# Designing a nanobody against Clostridium Cas2

The target is the CRISPR-associated protein Cas2 from Clostridium. Its binding site combines a beta strand with neighbouring loops and helices, and the binder is a 120-residue nanobody. All structures and binding outcomes here are computed predictions, with nothing measured in the laboratory.

Target sequence: MNVYLITYHLDHHQHDENDNLSRKIKSLGSWGHVMPSAWIVTTSMTSEEIKSSIETVIEANTLFFISKITPDHAGFLHKGALPWISECVNKDSESSDS

Starting nanobody: EVQLAESGGGLVEPGGSLRLSCAASGRTSGISDLGWGRQAPGKQRELVATIDNDGSTDYVDSVKGRFTISRDNAKNTVYLQMNSLKPEDTAVYYCNAFLRLGGNVSIGSWGQGTQVTVSS

The two are predicted to dock like this:
Amino acid sequence: MNVYLITYHLDHHQHDENDNLSRKIKSLGSWGHVMPSAWIVTTSMTSEEIKSSIETVIEANTLFFISKITPDHAGFLHKGALPWISECVNKDSESSDS
Amino acid sequence: EVQLAESGGGLVEPGGSLRLSCAASGRTSGISDLGWGRQAPGKQRELVATIDNDGSTDYVDSVKGRFTISRDNAKNTVYLQMNSLKPEDTAVYYCNAFLRLGGNVSIGSWGQGTQVTVSS
């Protein structure tokens, strides 16, 4: 499984595109909608596969970016978001030394 | 984190029935909705049925009248009763949990999946 940040820019008049894009992102795997135009997704897909999938539901000129998330990340988000991102990237559950 | 464990998949003839189960464990207190999705070979995962805390259900048109979702809150378990199965229902079925974290942040978690094969 890989963890990706997906971010994009949609103008306020692109409501249908936003709805379609949100549904598409949710279909890719476990997800966190962490900012209005930013999602974290856990999936076995590659970034190229995600790009192709997103392109089926957006206009040709829509800006978006997909990047793999590593343990080296930081931010300021609402409570629970960063711990959840860390759980997705770092599987500390396997390290519960008994 | 929420852990989801699906069971009940298998091979069944067209017109047959299966009952899927999904037990939720771990951080379950934030779950607002439970559901089922499926992914057929070569297709995108699609949400099939959902049930909220109030017991309200929603289904995609292709399964209405054939599939029934239910939940047991005491066991944190969601069920999908699948009747009148068709070959087109062949897919890996995934359990889904939706959590709200505040500040418009939300999380959707999927399980590992259970295979359902409908074949004559």
């Amino acid at each position: 499984m890989n963890v990706y940040l997906i971010t994009y820019h949609l103008d306020h008049h692109q409501h249908d595109e936003n709805d379609n894009l949100s549904r598409k992102i949710k279909s890719l795997g476990s997800w966190g909608h962490v900012m209005p135009s930013a999602w974290i997704v856990t999936t076995s897909m590659t970034s190229e596969e995600i790009k192709s999938s997103i392109e089926t539901v957006i206009e040709a000129n829509t800006l978006f970016f997909i990047s793999k998330i590593t343990p080296d990340h930081a931010g300021f988000l609402h409570k629970g978001a960063l711990p959840w991102i860390s759980e997705c990237v770092n599987k500390d559950s396997e390290s519960s030394d008994s | 984190e929420v852990q989801l464990a699906e069971s009940g998949g298998g091979l069944v003839e067209p017109g047959g029935s299966l009952r899927l189960s999904c037990a939720a464990s771990g951080r379950t207190s934030g779950i607002s909705d439970l559901g089922w999705g499926r992914q057929a070979p070569g297709k995108q995962r699609e949400l099939v049925a959902t049930i909220d805390n109030d017991g309200s259900t929603d289904y995609v048109d292709s399964v209405k009248g054939r599939f029934t979702i239910s939940r047991d809150n005491a066991k944190n378990t969601v069920y999908l009763q699948m009747n009148s199965l068709k070959p087109e229902d062949t897919a890996v079925y995934y359990c889904n949990a939706f959590l709200r974290l505040g500040g418009n942040v939300s999380i959707g978690s999927w399980g590992q999946g259970t295979q359902v094969t409908v074949s004559s």

Numbering runs sequentially along each chain and follows no antibody scheme. The nanobody's third binding loop, CDR3, pairs with the target strand running from Trp31 to Val34 and also reaches target His78, Gly80, Ala81 and Trp84. Every substitution is in the nanobody, and each trial starts from the best design so far.

## CDR3 and its target partners

Problem 1: Ser106 rests against target Trp31 and shares a backbone hydrogen bond with target His33. Briefly, what does Ser106→Ile do to binding?

Solution: It impairs predicted binding, so serine stays. The variant cannot be placed reliably on the target, but a larger, branched side chain may crowd the paired strands.

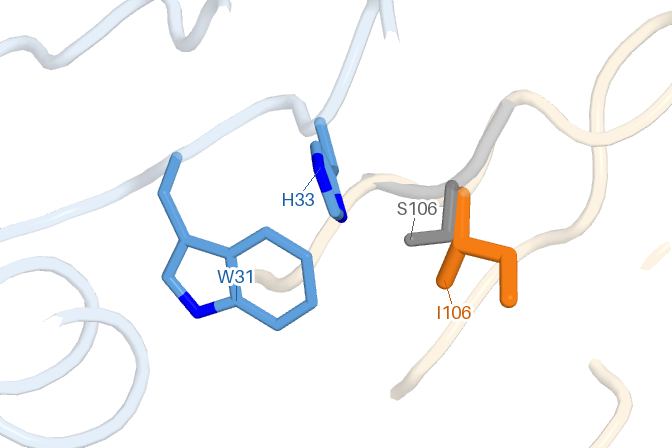
Ser106→Ile beside target Trp31 and His33, with the old side chain gray, the new one orange and target residues blue. Here and below, any dashes link polar atoms that lie close in one sampled model; the description keeps to bonds found in a majority of the models.

Problem 2: Ser109 only grazes target Ser30. Is Ser109→Tyr a good or bad idea for binding?

Solution: A good idea: predicted affinity rises, and Tyr109 is carried forward. Its ring lies against target Trp84, which tyrosine's reach and shape probably suit. Nanobody Leu101 gains a backbone hydrogen bond to target His78, and nanobody Trp110 replaces Ser106 in packing against target Trp31.

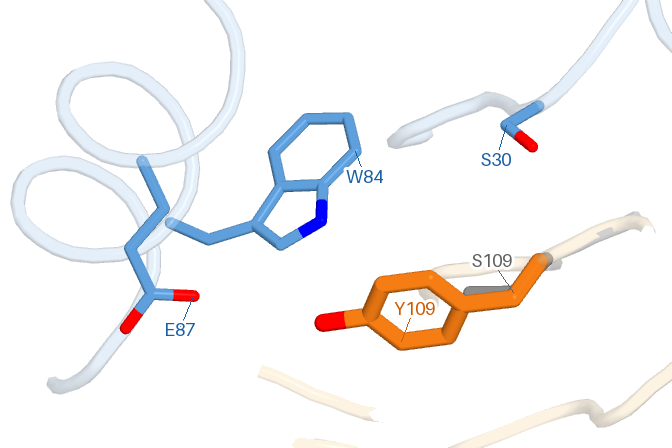
Ser109→Tyr with target Ser30, Trp84 and Glu87.

Problem 3: Gly103 makes marginal contact with target His78. Does the Gly103→Pro variant gain or lose affinity?

Solution: Neither; predicted affinity is about the same, and glycine stays. Proline also just brushes His78. Contacts gained and lost elsewhere may cancel out.

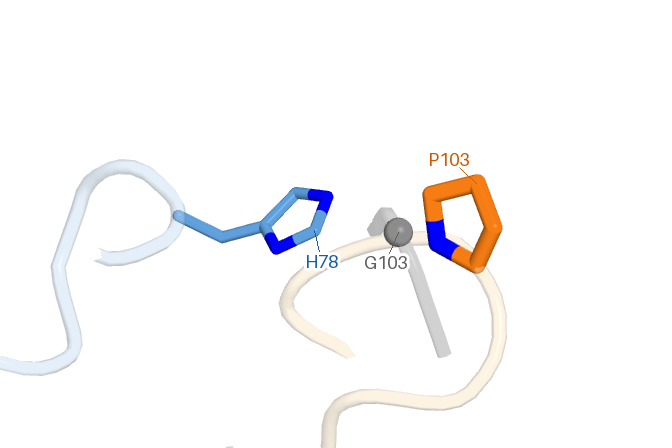
Gly103→Pro near target His78.

## Along the target strand

Problem 4: Gly108 shares a backbone hydrogen bond with target Trp31. How does Gly108→Tyr affect binding?

Solution: It severely impairs predicted binding and is dropped. No reliable bound arrangement emerges. Glycine has no side chain, so the backbones may lie too close here to admit a ring.

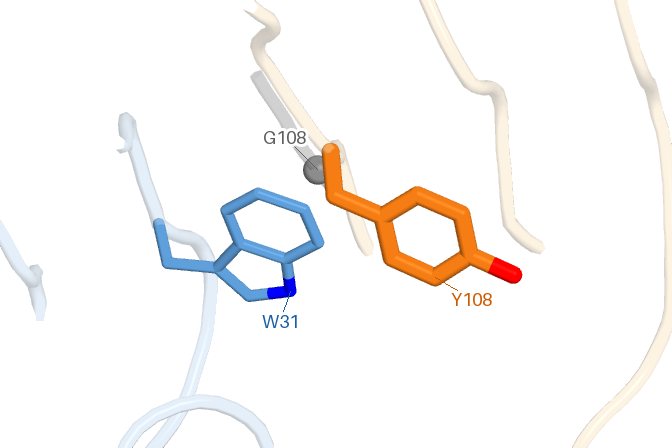
Gly108→Tyr beside target Trp31.

Problem 5: Arg27, in CDR1, has no consistent target contact, while Gly108 pairs with target Trp31. Is Arg27→His + Gly108→Ser a good or bad idea?

Solution: A bad idea; predicted binding drops sharply, and neither is kept. The complex becomes uncertain. Even serine may be too large at 108, although a contribution from His27 cannot be excluded.

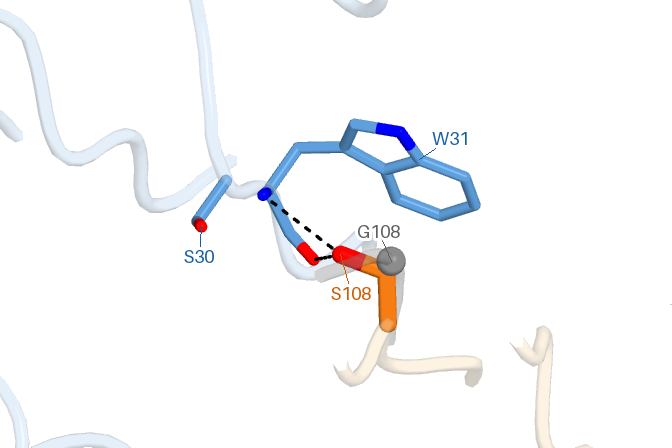
Gly108→Ser with target Ser30 and Trp31.

Problem 6: Gly108 meets target Trp31 through its backbone. Does the Gly108→Leu variant gain or lose affinity?

Solution: It loses a great deal of predicted affinity and is discarded. With no dependable placement, the cause is an inference: leucine, like tyrosine, probably obstructs strand pairing.

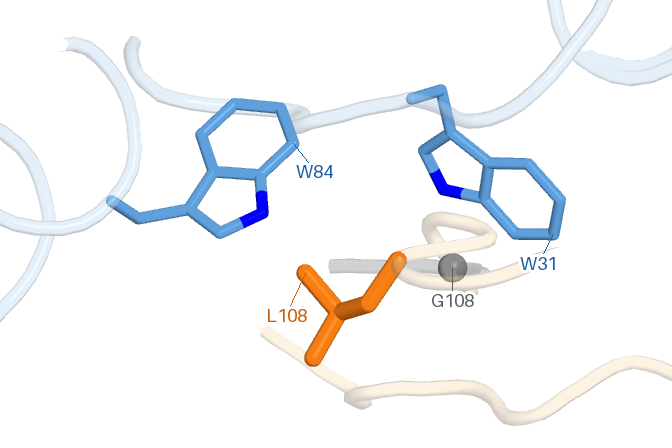
Gly108→Leu laid onto the earlier design's pose, with target Trp31 and Trp84.

Problem 7: Ser106 and Gly108 bond to the backbones of target His33 and Trp31, respectively. What does Ser106→Gly + Gly108→Tyr do to binding?

Solution: It greatly impairs predicted binding, and both are dropped. The model finds no convincing complex. Tyr108 was already damaging alone, and removing the side chain at 106 does not rescue it.

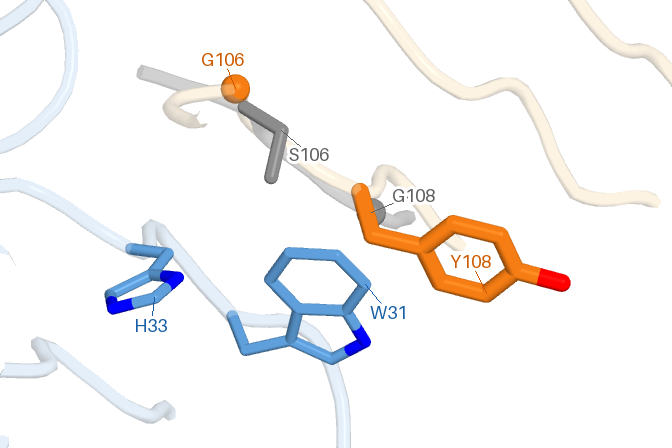
Ser106→Gly + Gly108→Tyr with target Trp31 and His33.

Problem 8: Ile107 and Tyr109 both lean on target Trp84. Is Ile107→Tyr + Tyr109→Trp a good or bad idea?

Solution: A bad idea; modelled binding falls steeply, so the pair is rejected. The nanobody has no well-defined position. Two enlarged side chains may overfill the space around Trp84, but this trial cannot apportion the loss.

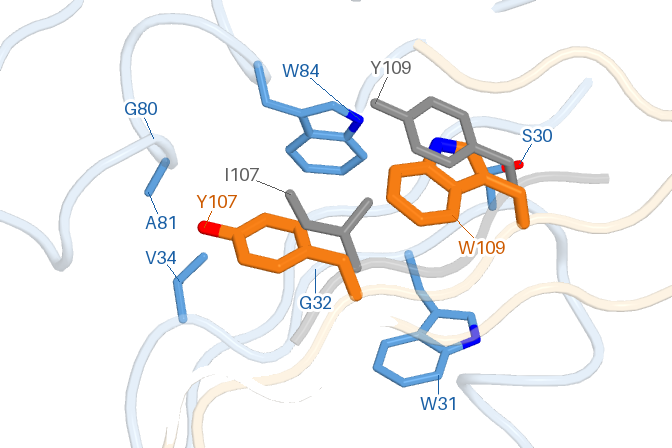
Ile107→Tyr + Tyr109→Trp among target residues including Trp31, Val34 and Trp84.

Problem 9: Leu101 touches target Gly80 and bonds through its backbone to target His78, while Gly108 pairs with target Trp31. Does Leu101→Thr + Gly108→Ile gain or lose affinity?

Solution: It loses heavily in predicted affinity, and neither is kept. No trustworthy contacts can be read. Crowding at 108 would fit the earlier trials, though the effect of Thr101 is not isolated.

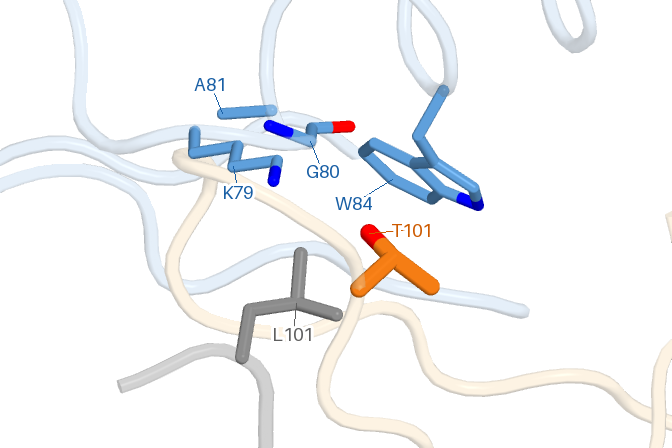
Leu101→Thr laid onto the earlier design's pose, with target Lys79, Gly80, Ala81 and Trp84.

## The CDR3 tip and the surface around target His78

Problem 10: Val105 sits against target Val34 and His78. Briefly, what does Val105→Phe do to binding?

Solution: It improves predicted binding, and Phe105 joins the best design so far. The ring reaches target Val34, Gly80, Ala81 and Trp84, probably covering this nonpolar patch more fully than valine. Framework Arg45 gains contact with target Ser27, while nanobody Leu101 loses its hold on target His78 and Gly80, and Tyr109 its packing against Trp84.

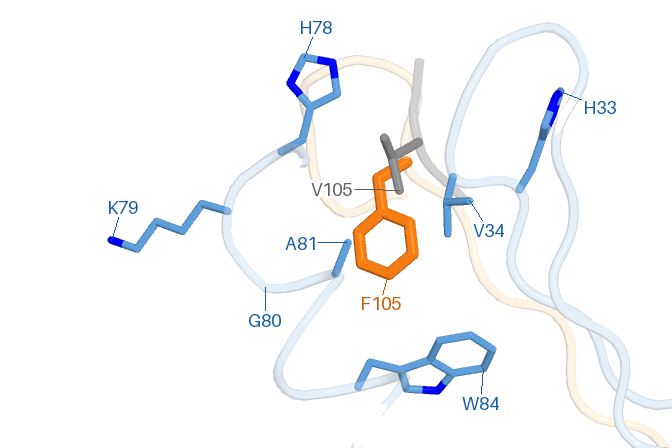
Val105→Phe among target residues including Val34, Gly80, Ala81 and Trp84.

Problem 11: Asn104 scarcely contacts target His33. Is Asn104→Gly a good or bad idea?

Solution: A good idea: computed affinity rises, and Gly104 is kept. It too only skims His33, but nanobody Gly102 gains a backbone hydrogen bond to target His78. Glycine may let the loop turn more comfortably.

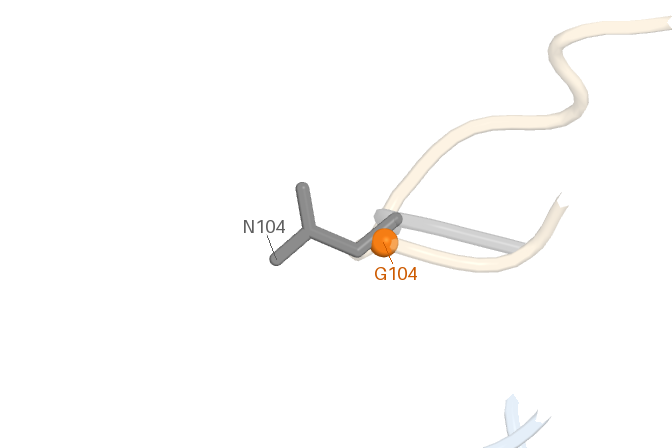
Asn104→Gly, with no target residue close enough to be drawn.

Problem 12: Phe105 now contacts target Val34, His78, Gly80, Ala81 and Trp84. Does the Phe105→Asn variant gain or lose affinity?

Solution: It loses much of its predicted affinity, so phenylalanine stays. Asparagine still touches Val34 and His78 and hydrogen-bonds to the Val34 backbone, but gives up the other contacts. Nanobody Leu101 picks up target Gly80 and Ala81. Apparently neither this nor the polar bond replaces a large hydrophobic ring.

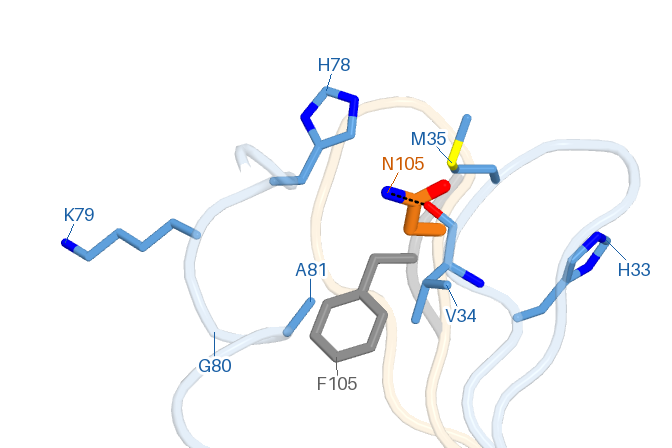
Phe105→Asn among target residues including Val34, His78, Gly80 and Ala81.

Problem 13: In the current model, Leu101 again bonds through its backbone to target His78, and Gly104 grazes target His33. How does Leu101→Ser + Gly104→Asn affect binding?

Solution: It impairs predicted binding, and both are dropped. Ser101 only brushes target Lys79, Asn104 lightly touches target His33, Pro36 and His78, and nanobody Gly102 loses its bond to His78. Undoing the helpful glycine probably contributes, while serine's share is unknown.

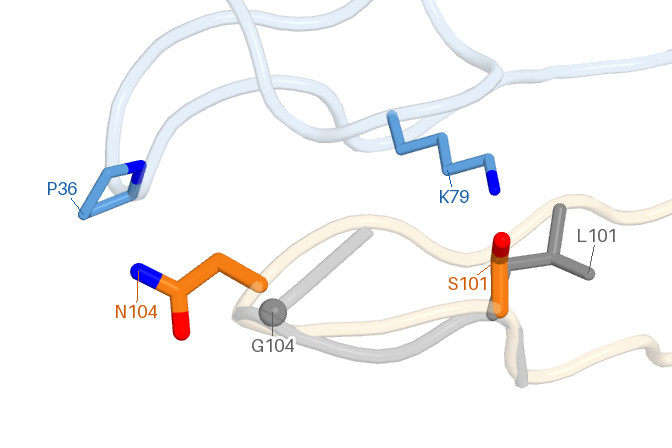
Leu101→Ser + Gly104→Asn with target Pro36 and Lys79.

Problem 14: Asp54, in CDR2, has no lasting target contact, and the Gly102 backbone bonds to target His78. Is Asp54→Gly + Gly102→Glu a good or bad idea?

Solution: A good idea: predicted affinity rises, and both are carried forward. Gly54 makes no steady contact, and Glu102 only skims target His78 and Lys79, so the contacts do not explain the gain. Attraction between glutamate and lysine is possible, but neither substitution can be credited alone.

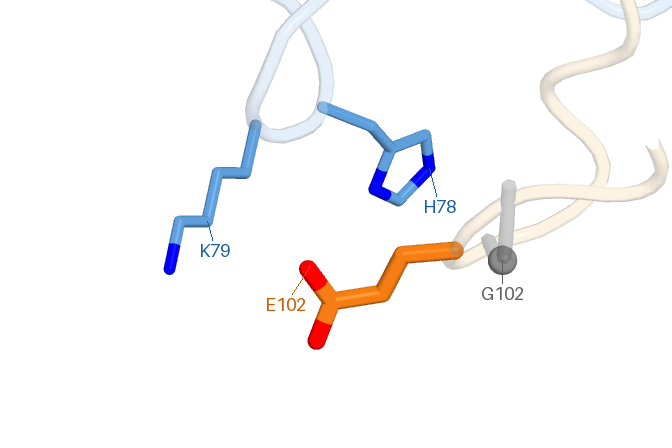
Gly102→Glu near target His78 and Lys79.

## The CDR3 base beside target Trp31 and Trp84

Problem 15: Tyr109 now hydrogen-bonds to target Trp84. Does the Tyr109→Trp variant gain or lose affinity?

Solution: It loses predicted affinity by a wide margin, so tyrosine stays. Tryptophan lacks that bond and merely brushes target Ser30 and Trp31. Nanobody Trp110 loses its backbone bond to Ser30, and framework packing against target Ser27 gives way to a hydrogen bond. The position seems to need tyrosine's shape and hydroxyl more than aromatic bulk.

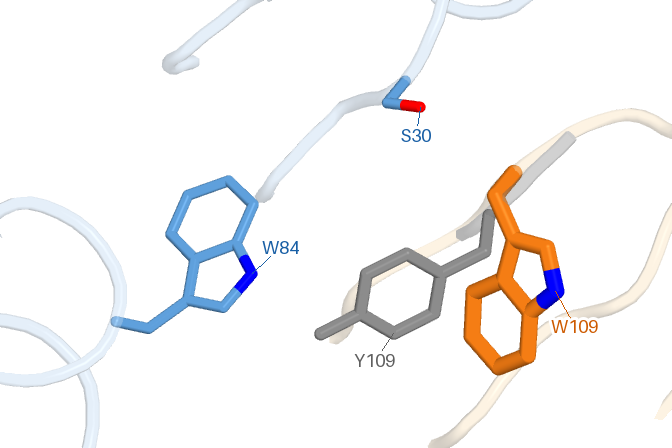
Tyr109→Trp with target Ser30 and Trp84.

Problem 16: Ile107 presses against target Trp84, and Tyr109 hydrogen-bonds to it. What does Ile107→Met + Tyr109→Leu do to binding?

Solution: It strongly impairs predicted binding, and neither is kept. Methionine still meets Trp84, but leucine only grazes target Ser30. Nanobody Phe105 trades Trp84 for target Gly32 and His78. A looser grip on Trp84 is a plausible cause, to which either substitution could contribute.

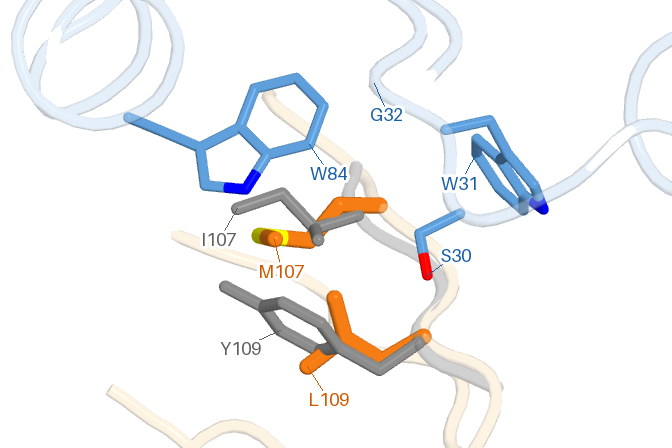
Ile107→Met + Tyr109→Leu with target Ser30, Trp31, Gly32 and Trp84.

Problem 17: Gly108 still pairs with the backbone of target Trp31. With the loop tip now remodelled, is Gly108→Leu a good or bad idea?

Solution: A bad idea; predicted binding again drops sharply, and glycine stays. No reliable complex is found, suggesting that changes at the tip make no room here.

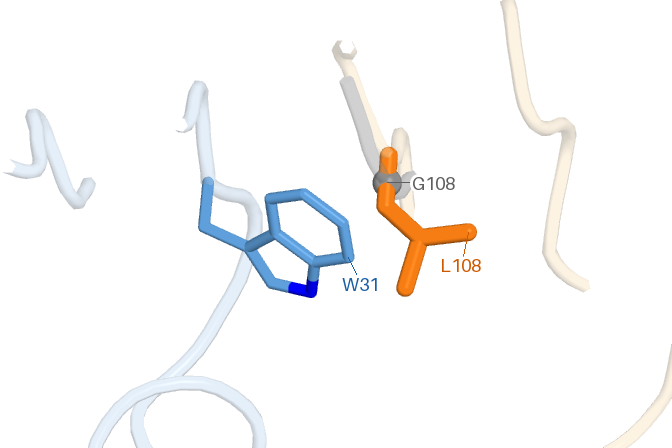
Gly108→Leu beside target Trp31.

## The whole interface

The overall best design comes from trial 14 and carries Asp54→Gly + Gly102→Glu + Asn104→Gly + Val105→Phe + Ser109→Tyr. It is predicted to bind far better than the starting nanobody, and its interface is modelled with confidence.

Final nanobody: EVQLAESGGGLVEPGGSLRLSCAASGRTSGISDLGWGRQAPGKQRELVATIDNGGSTDYVDSVKGRFTISRDNAKNTVYLQMNSLKPEDTAVYYCNAFLRLEGGFSIGYWGQGTQVTVSS

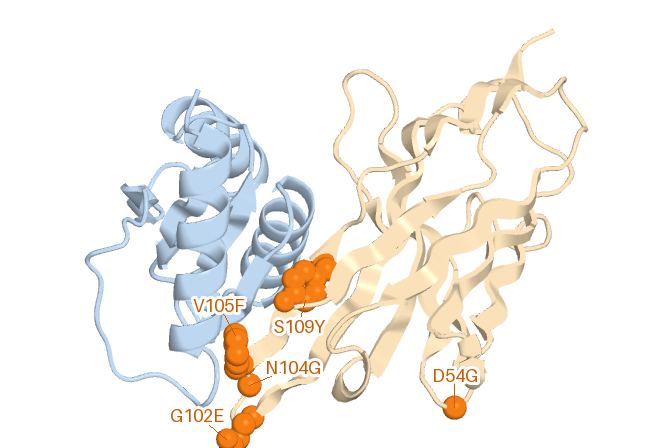
The final complex, with the target pale blue, the nanobody pale orange and side chains that differ from the start as orange spheres.

The predictions favor a binder that pairs backbone to backbone with the Cas2 strand, through Ser106 to target His33 and Gly108 to target Trp31. Glycine appears necessary at 108, since every variant replacing it fares far worse, and serine is preferred to isoleucine at 106.

Around target Trp84, they favor a hydrophobic ring at 105, the original isoleucine at 107 (only ever varied together with 109) and a hydrogen-bonding tyrosine at 109. At the tip, glycine is preferred at 104, and the final model contacts target His78 through the Gly103 backbone. Gly54 and Glu102 are supported only as a pair.

The framework adds contacts that no trial tests directly. Trp110 lies against target Gly29 and Trp31 and bonds to target Lys26 and Ser30. Gln44 bonds to target Lys24 and, with Arg45, touches target Ser27. Glu1 forms a salt bridge with target Lys91 but sits near the like charge of target Glu87.

The predictions argue against any side chain at 108, a small polar residue such as asparagine at 105, and treating tryptophan as interchangeable with tyrosine at 109.